# Shaping a minibinder against FliW

The target was FliW, a flagellar assembly factor from Proteinivorax. Its site combined aromatic and aliphatic side chains with several glutamates, much of it carried on loops. All structures and binding effects described here were computed, not measured.

Target sequence: MEAAQKIREQTIINFPKGLLGFEHLKEYIILEEPGSEGIFYWLQSCQESTVEFLVTRPQLFVNYKVNVELEQLEDIGVTKPDQVETLSIVNLPQDITKATVNLRAPVIINHQTLQGKQLVLNDEKLSIKYPLYKKELK

Starting binder, 91 residues: DKRAFMIFKLLIYVLFGIDADDFIKSGSRIVKKDDVEIILKHLKSNGIELDIESIDEDNIIIEFELDDDTYVFLYKNLGDGIVRLTLKEVN

Folding the sequences together gives this model.
Amino acid sequence: MEAAQKIREQTIINFPKGLLGFEHLKEYIILEEPGSEGIFYWLQSCQESTVEFLVTRPQLFVNYKVNVELEQLEDIGVTKPDQVETLSIVNLPQDITKATVNLRAPVIINHQTLQGKQLVLNDEKLSIKYPLYKKELK
Amino acid sequence: DKRAFMIFKLLIYVLFGIDADDFIKSGSRIVKKDDVEIILKHLKSNGIELDIESIDEDNIIIEFELDDDTYVFLYKNLGDGIVRLTLKEVN
């Protein structure tokens, strides 16, 4: 696990354009799920505490290769790739064997500027509802 | 507490490839020792007290309460970072 890519727990992240469907909510705190060893985090709105998202690092589960140009991330202050942490939102229904992760719309966080954005990728091969039911942690 | 139970089941599923209810019914599963340690750390980090009894150098019983039910891991160290693990619900 690379220390430079680890998001500091309890950090406030500013999302200037919010998240999809929650664009009015701009400030989130990121919290590691206790004891999950960096597998799961909660992205919790500072403005509406009932709004929270379970997120994970998709590269832990899949060979996640995305083509994101640095120009697409200039609005959150990215100048180097090592400033970036990529998270995917987990949809967790009551039947956890049907859990999915959105690989097409990752949440990108610049851990240096503490700004983030949700970026919708143009690659239609990336699933919005990728099954989260098997992993090999790398 | 309800969140801890949900995440416990999710961790079982993503780490061992089996949902917790099926795991209870299926007997034992060969898993990585490090993955078991993640599960145990999650439980402890959420304030769940682990009652650990060593039967011998390789066999451990781990009992805990989660969401008002009692669960037991039967843990057998097989060496080389590999564990035979059974999950039981005690009624």

Binder helix 1 lay against target Phe40, Trp42 and Leu92, while helix 3 met the target loop from Glu33 to Ile39. Each design was made by mutating the best binder so far, called the reference, and was compared with it.

## Helix 1 and the residues just beyond it

Compared with the reference, the design carrying arginine 3 to histidine, valine 14 to isoleucine and serine 45 to tyrosine showed a loss of predicted affinity. Binder Arg3 had rested on target Trp42 and formed a salt bridge with Glu52, Val14 had touched target Phe40 and Phe61, and Ser45 had met target Pro34. No reliable pose emerged. The shorter, mostly neutral histidine may have lost the salt bridge, though any of the mutations could have contributed.

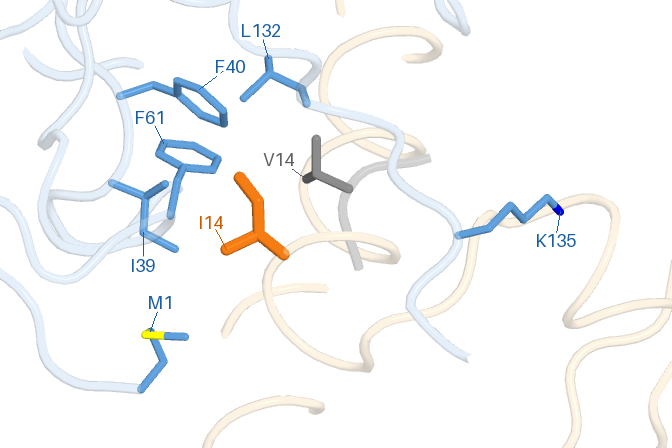
Valine 14 to isoleucine, with the old side chain gray, the new one orange and target residues, including Phe40, Phe61 and Leu132, blue. In every panel, a dashed line is a polar contact in that particular model; the text goes by what most predictions agree on, which may be fewer bonds.

Changing aspartate 1 to serine, aspartate 19 to serine, isoleucine 39 to valine and leucine 74 to isoleucine increased predicted affinity, and this design became the reference. Binder Asp19 had leaned on target Thr97, which the smaller serine only grazed. The other positions made no lasting contact, so the gain had no clear explanation.

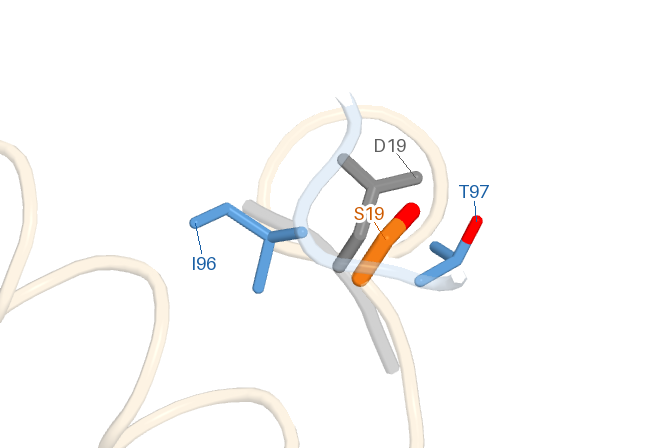
Aspartate 19 to serine beside target Ile96 and Thr97.

Introducing alanine 20 to proline, serine 26 to asparagine, valine 36 to alanine and serine 54 to glutamate raised modelled affinity, and all four were kept. Only Pro20, in binder helix 2, gained a contact, with target Ile96. Its nonpolar ring plausibly suited that side chain, but its effect was not isolated.

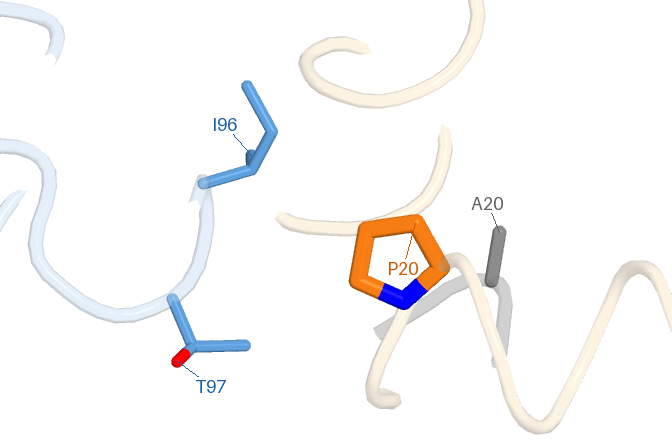
Alanine 20 to proline near target Ile96 and Thr97.

Against the reference, the design with arginine 3 to glutamate, isoleucine 7 to leucine, valine 14 to leucine and histidine 42 to aspartate showed a large predicted loss of affinity. It could not be placed with confidence. Binder Arg3 had paired with target Glu52, and His42 had hydrogen-bonded to target Glu33, so both new acids probably faced like charges. The leucines also reshaped side chains that had fitted against target Trp42, Leu54 and Phe40.

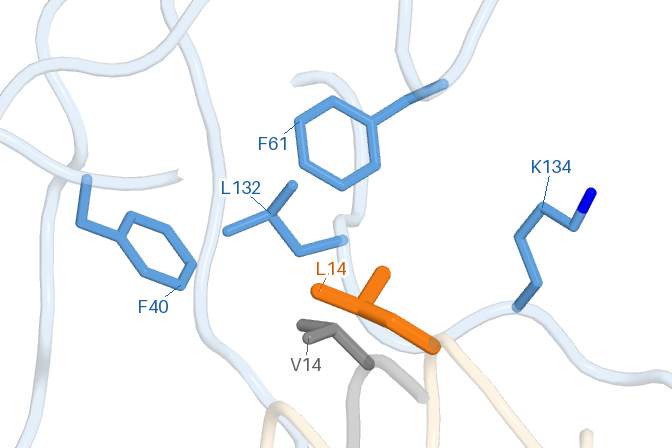
Valine 14 to leucine among target Phe40, Phe61 and Leu132.

Mutating arginine 3 to tyrosine, tyrosine 13 to arginine, leucine 15 to serine and serine 19 to proline sharply decreased computed affinity. The binding mode became uncertain. Binder Tyr13 had nestled against target Ile96, Thr97 and Tyr133 and hydrogen-bonded to the Thr97 backbone. A flexible arginine may have replaced that ring poorly, while tyrosine at position 3 offered no charge for a salt bridge.

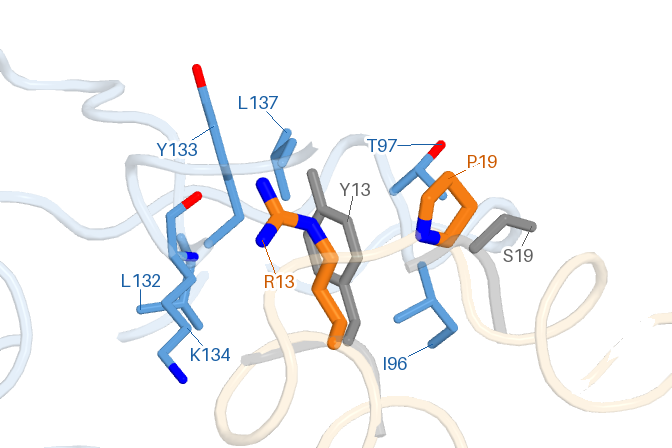
Tyrosine 13 to arginine and serine 19 to proline, overlaid on the reference pose near target Ile96, Thr97 and Tyr133.

## Helix 3 and the rim of the interface

Introducing leucine 11 to glutamine, lysine 41 to histidine, histidine 42 to asparagine and serine 45 to tyrosine greatly lowered predicted affinity. No dependable complex was obtained. Binder Leu11 had covered target Phe40, and Lys41 had formed a salt bridge with target Glu37, so both hydrophobic packing and charge pairing may have suffered.

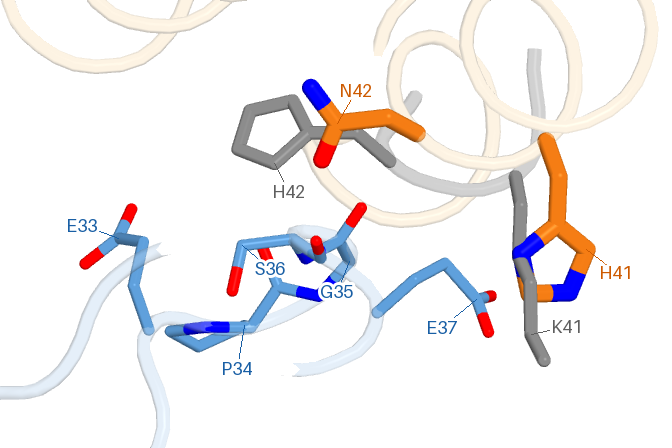
Histidine 42 to asparagine and lysine 41 to histidine along target Glu33 to Glu37.

Relative to the reference, the design carrying lysine 9 to glutamine, isoleucine 30 to leucine and asparagine 77 to aspartate showed essentially no change in predicted affinity and was not kept. Binder Gln9 touched target Ile96 as lysine had, although Leu10 lost its contact with that residue. The other two positions had no steady target partner.

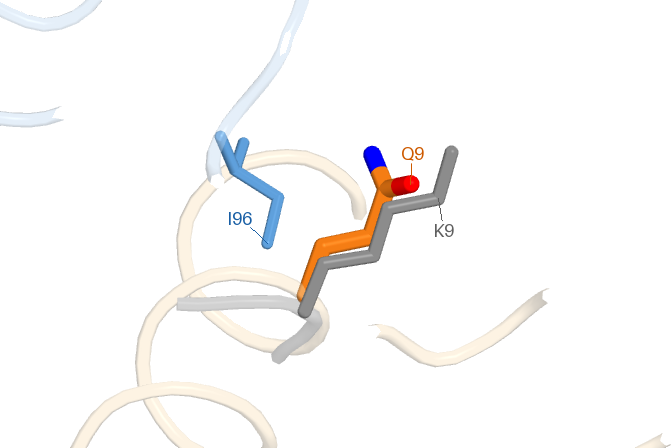
Lysine 9 to glutamine beside target Ile96.

Changing lysine 44 to serine, isoleucine 55 to valine and aspartate 67 to glutamate increased modelled affinity, giving a new reference. None of these residues consistently touched the target before or after, so the contacts did not explain the gain.

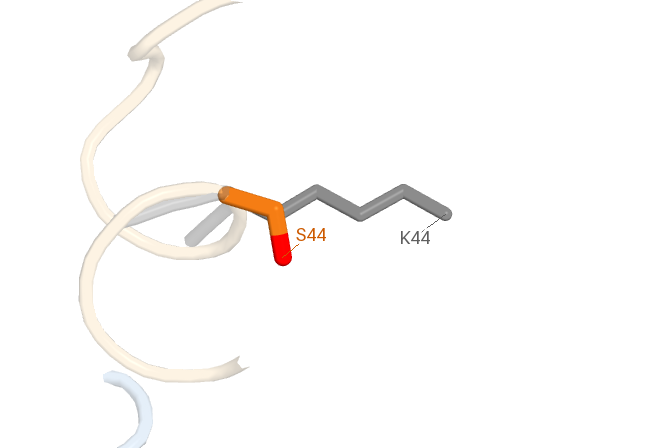
Lysine 44 to serine, with no target residue near enough to draw.

Introducing lysine 9 to glutamine, glutamate 37 to aspartate and arginine 84 to glutamate raised predicted affinity, and these mutations were carried forward. Of the three, only Gln9 met the target, still at Ile96. Elsewhere, binder Val14 gained a hydrogen bond between its backbone and that of target Lys134, and binder Ile38 reached target Ser36, while binder Leu10 and Pro20 left target Ile96. Gln9 had also appeared in a neutral design, so it could not be credited alone.

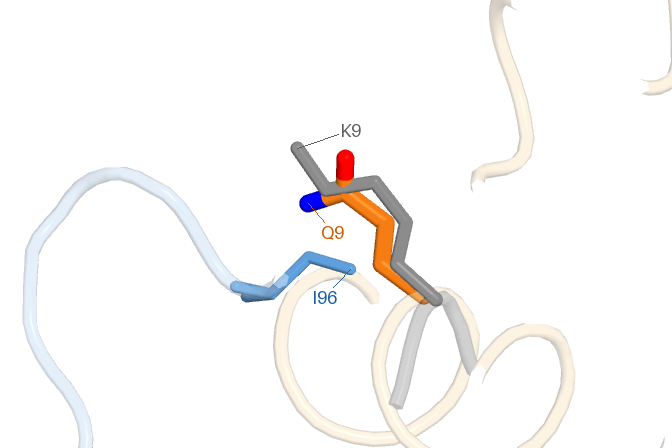
Lysine 9 to glutamine next to target Ile96.

## The target loop facing helix 3

Compared with the reference, the design with lysine 32 to arginine, aspartate 35 to glutamate, isoleucine 38 to threonine and serine 45 to threonine showed a large loss of computed affinity. Binder Ile38 had spanned target Ser36, Glu37 and Ile39, whereas the smaller, more polar threonine reached only Glu37. New contacts from binder Thr45 and His42 to target Gly35 apparently did not compensate.

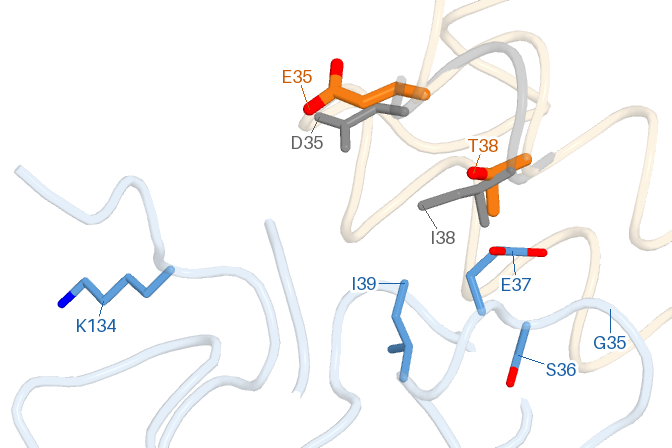
Isoleucine 38 to threonine and aspartate 35 to glutamate near target Ser36, Glu37 and Ile39.

Mutating leucine 15 to valine, lysine 41 to valine and serine 45 to alanine strongly decreased predicted affinity. No trustworthy pose remained. Binder Leu15 had only brushed target Ile39 and Lys134, and Ser45 had touched target Pro34. Losing the lysine's salt bridge to target Glu37 was one plausible cause.

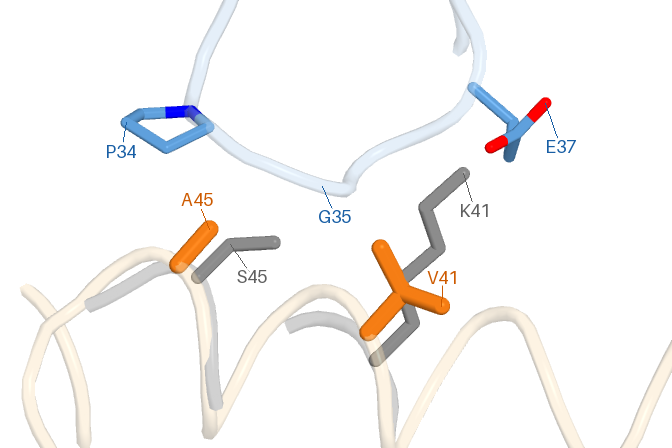
Lysine 41 to valine and serine 45 to alanine by target Pro34, Gly35 and Glu37.

Introducing leucine 15 to phenylalanine, aspartate 37 to glutamate, histidine 42 to tyrosine and asparagine 77 to aspartate greatly lowered modelled affinity. Binder Phe15 settled against target Ile39, and Tyr42 kept the hydrogen bond to target Glu33 while adding contacts with Pro34 and Gly35. However, binder Ile38 lost target Ser36 and Ile39, and binder Ser45 lost target Pro34, suggesting that the larger rings displaced their neighbors.

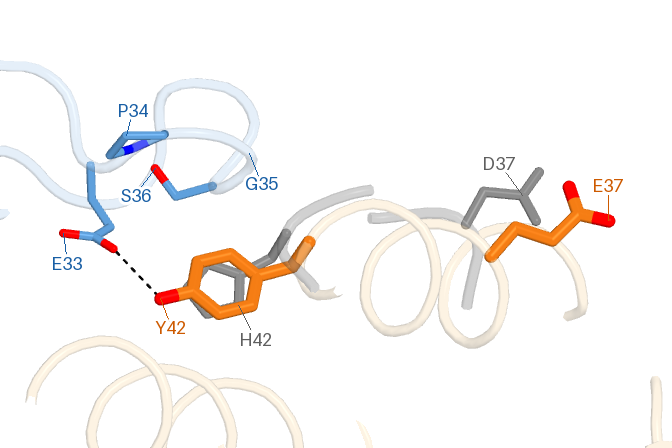
Histidine 42 to tyrosine and aspartate 37 to glutamate, with target Glu33 to Ser36.

Against the reference, the design carrying alanine 4 to valine, histidine 42 to tyrosine and glutamate 67 to aspartate showed a predicted loss of affinity. Binder Tyr42 made the same contacts as in the previous design, and the other two positions made no steady ones. Binder Ile38 again lost target Ser36 and Ile39, while target Ile96 traded binder Tyr13 for Leu10. The repetition suggested that tyrosine disturbed the seating of helix 3, though it was never tested alone.

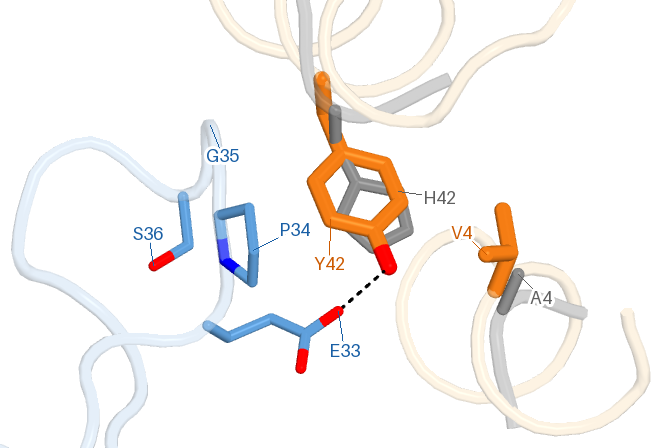
Histidine 42 to tyrosine and alanine 4 to valine, with target Glu33 to Ser36.

## The hydrophobic face of helix 1

Changing arginine 3 to asparagine, leucine 11 to alanine, valine 14 to isoleucine and leucine 15 to threonine steeply decreased predicted affinity. The binder's placement was unresolved. Alanine was probably too short to cover target Ile39 and Phe40 as Leu11 had, and asparagine lacked the charge to pair with target Glu52.

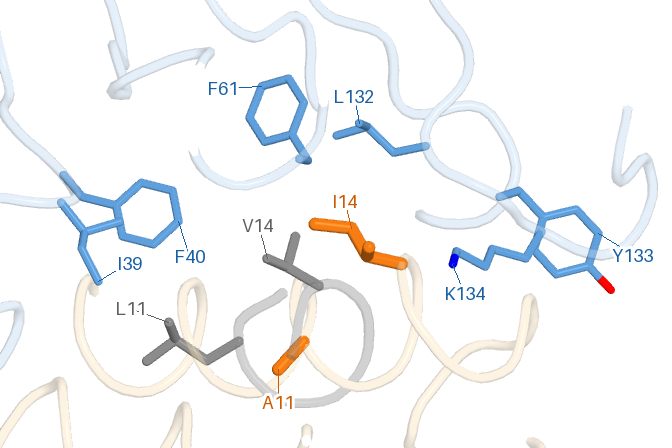
Valine 14 to isoleucine and leucine 11 to alanine near target Ile39, Phe40 and Phe61.

Introducing arginine 3 to methionine, methionine 6 to tryptophan and leucine 10 to tryptophan sharply lowered computed affinity. No convincing pose was found. Binder Met6 had fitted against target Trp42 and Leu92, and Leu10 against target Phe40 and Leu92. Two tryptophans may have overfilled this space, and the charge at position 3 was again missing.

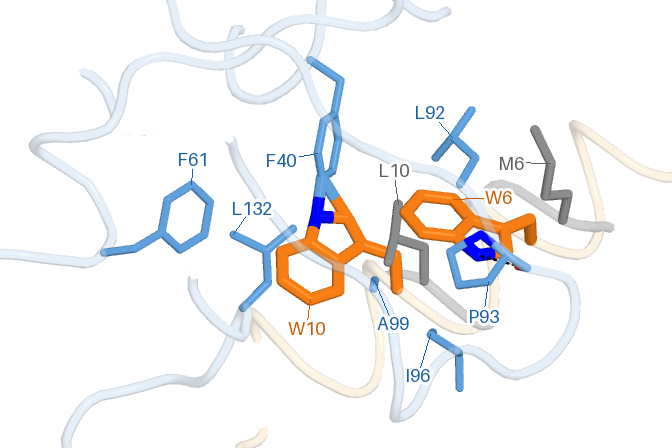
Leucine 10 to tryptophan and methionine 6 to tryptophan among target Phe40, Leu92 and Ile96.

Relative to the reference, the design with methionine 6 to isoleucine, glutamine 9 to leucine, tyrosine 13 to glutamate and lysine 32 to arginine showed a large loss of predicted affinity. Binder position 6 exchanged target Trp42 for Ile96. Binder Glu13 touched target Leu132 and Tyr133 but gave up Ile96 and the Thr97 hydrogen bond, and binder Val14 lost its bond to target Lys134. A new bond from the binder's Leu9 backbone to target Tyr133 seemingly could not offset these losses.

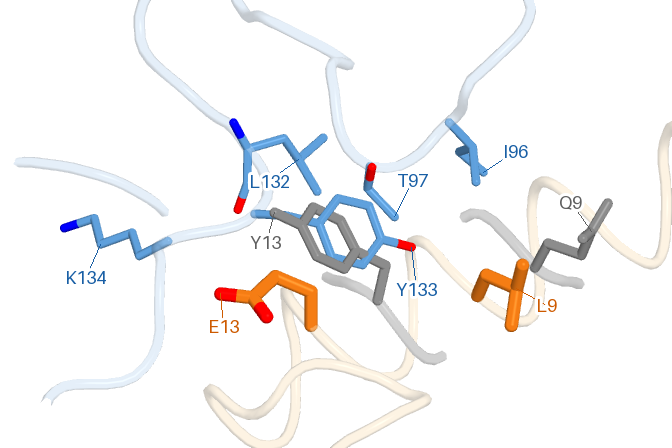
Tyrosine 13 to glutamate and glutamine 9 to leucine near target Ile96, Thr97 and Tyr133.

Mutating leucine 10 to glutamine, leucine 11 to methionine and leucine 15 to alanine greatly decreased modelled affinity. The complex was too uncertain to interpret. Binder Leu10 and Leu11 had both pressed on target Phe40, and a polar amide at position 10 would probably have been costly to bury there.

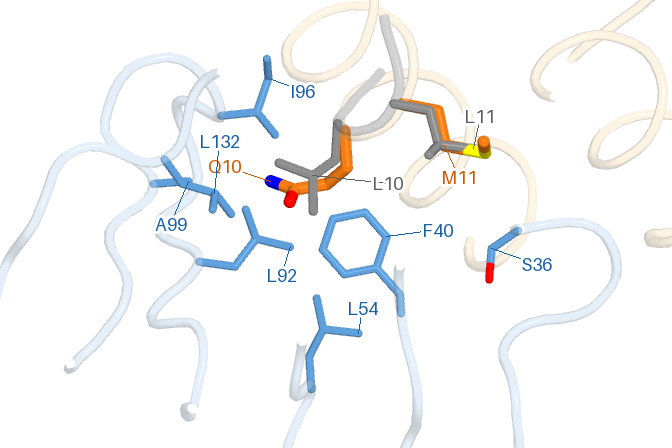
Leucine 10 to glutamine and leucine 11 to methionine, overlaid on the reference pose near target Phe40 and Leu92.

## The whole interface

The best design was the reference completed by Gln9, Asp37 and Glu84. It also retained Ser1, Ser19, Pro20, Asn26, Ala36, Val39, Ser44, Glu54, Val55, Glu67 and Ile74 from earlier mutations. It was predicted to bind far better than the starting binder, with a confidently modelled interface.

Final sequence: SKRAFMIFQLLIYVLFGISPDDFIKNGSRIVKKDDADIVLKHLSSNGIELDIEEVDEDNIIIEFELEDDTYVFIYKNLGDGIVELTLKEVN

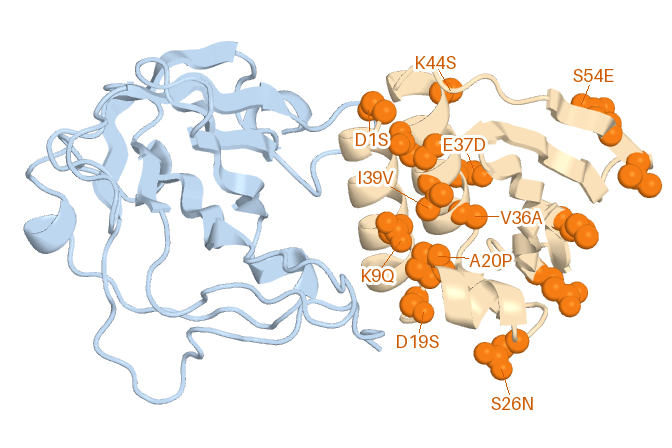
The final complex, with the target pale blue, the binder pale orange and side chains that differ from the start as orange spheres.

On binder helix 1, the predictions favored moderately sized nonpolar side chains, Met6, Ile7, Leu10, Leu11 and Val14, over the target patch around Phe40, Trp42 and Leu92. These were flanked by a positive Arg3 for target Glu52 and an aromatic, hydrogen-bonding Tyr13 for target Thr97. On helix 3, they favored a hydrophobic Ile38 for target Ile39, a positive Lys41 for target Glu37 and a compact, hydrogen-bonding His42 for target Glu33. Small, polar binder Ser45 and Asn46 met target Pro34.

Designs that removed those positive charges, put acids opposite the target's glutamates, or made the packing positions polar or bulky were predicted to bind less well, although mutations always came in groups. The predicted gains came from designs that preserved this core and varied the rim or positions outside the interface.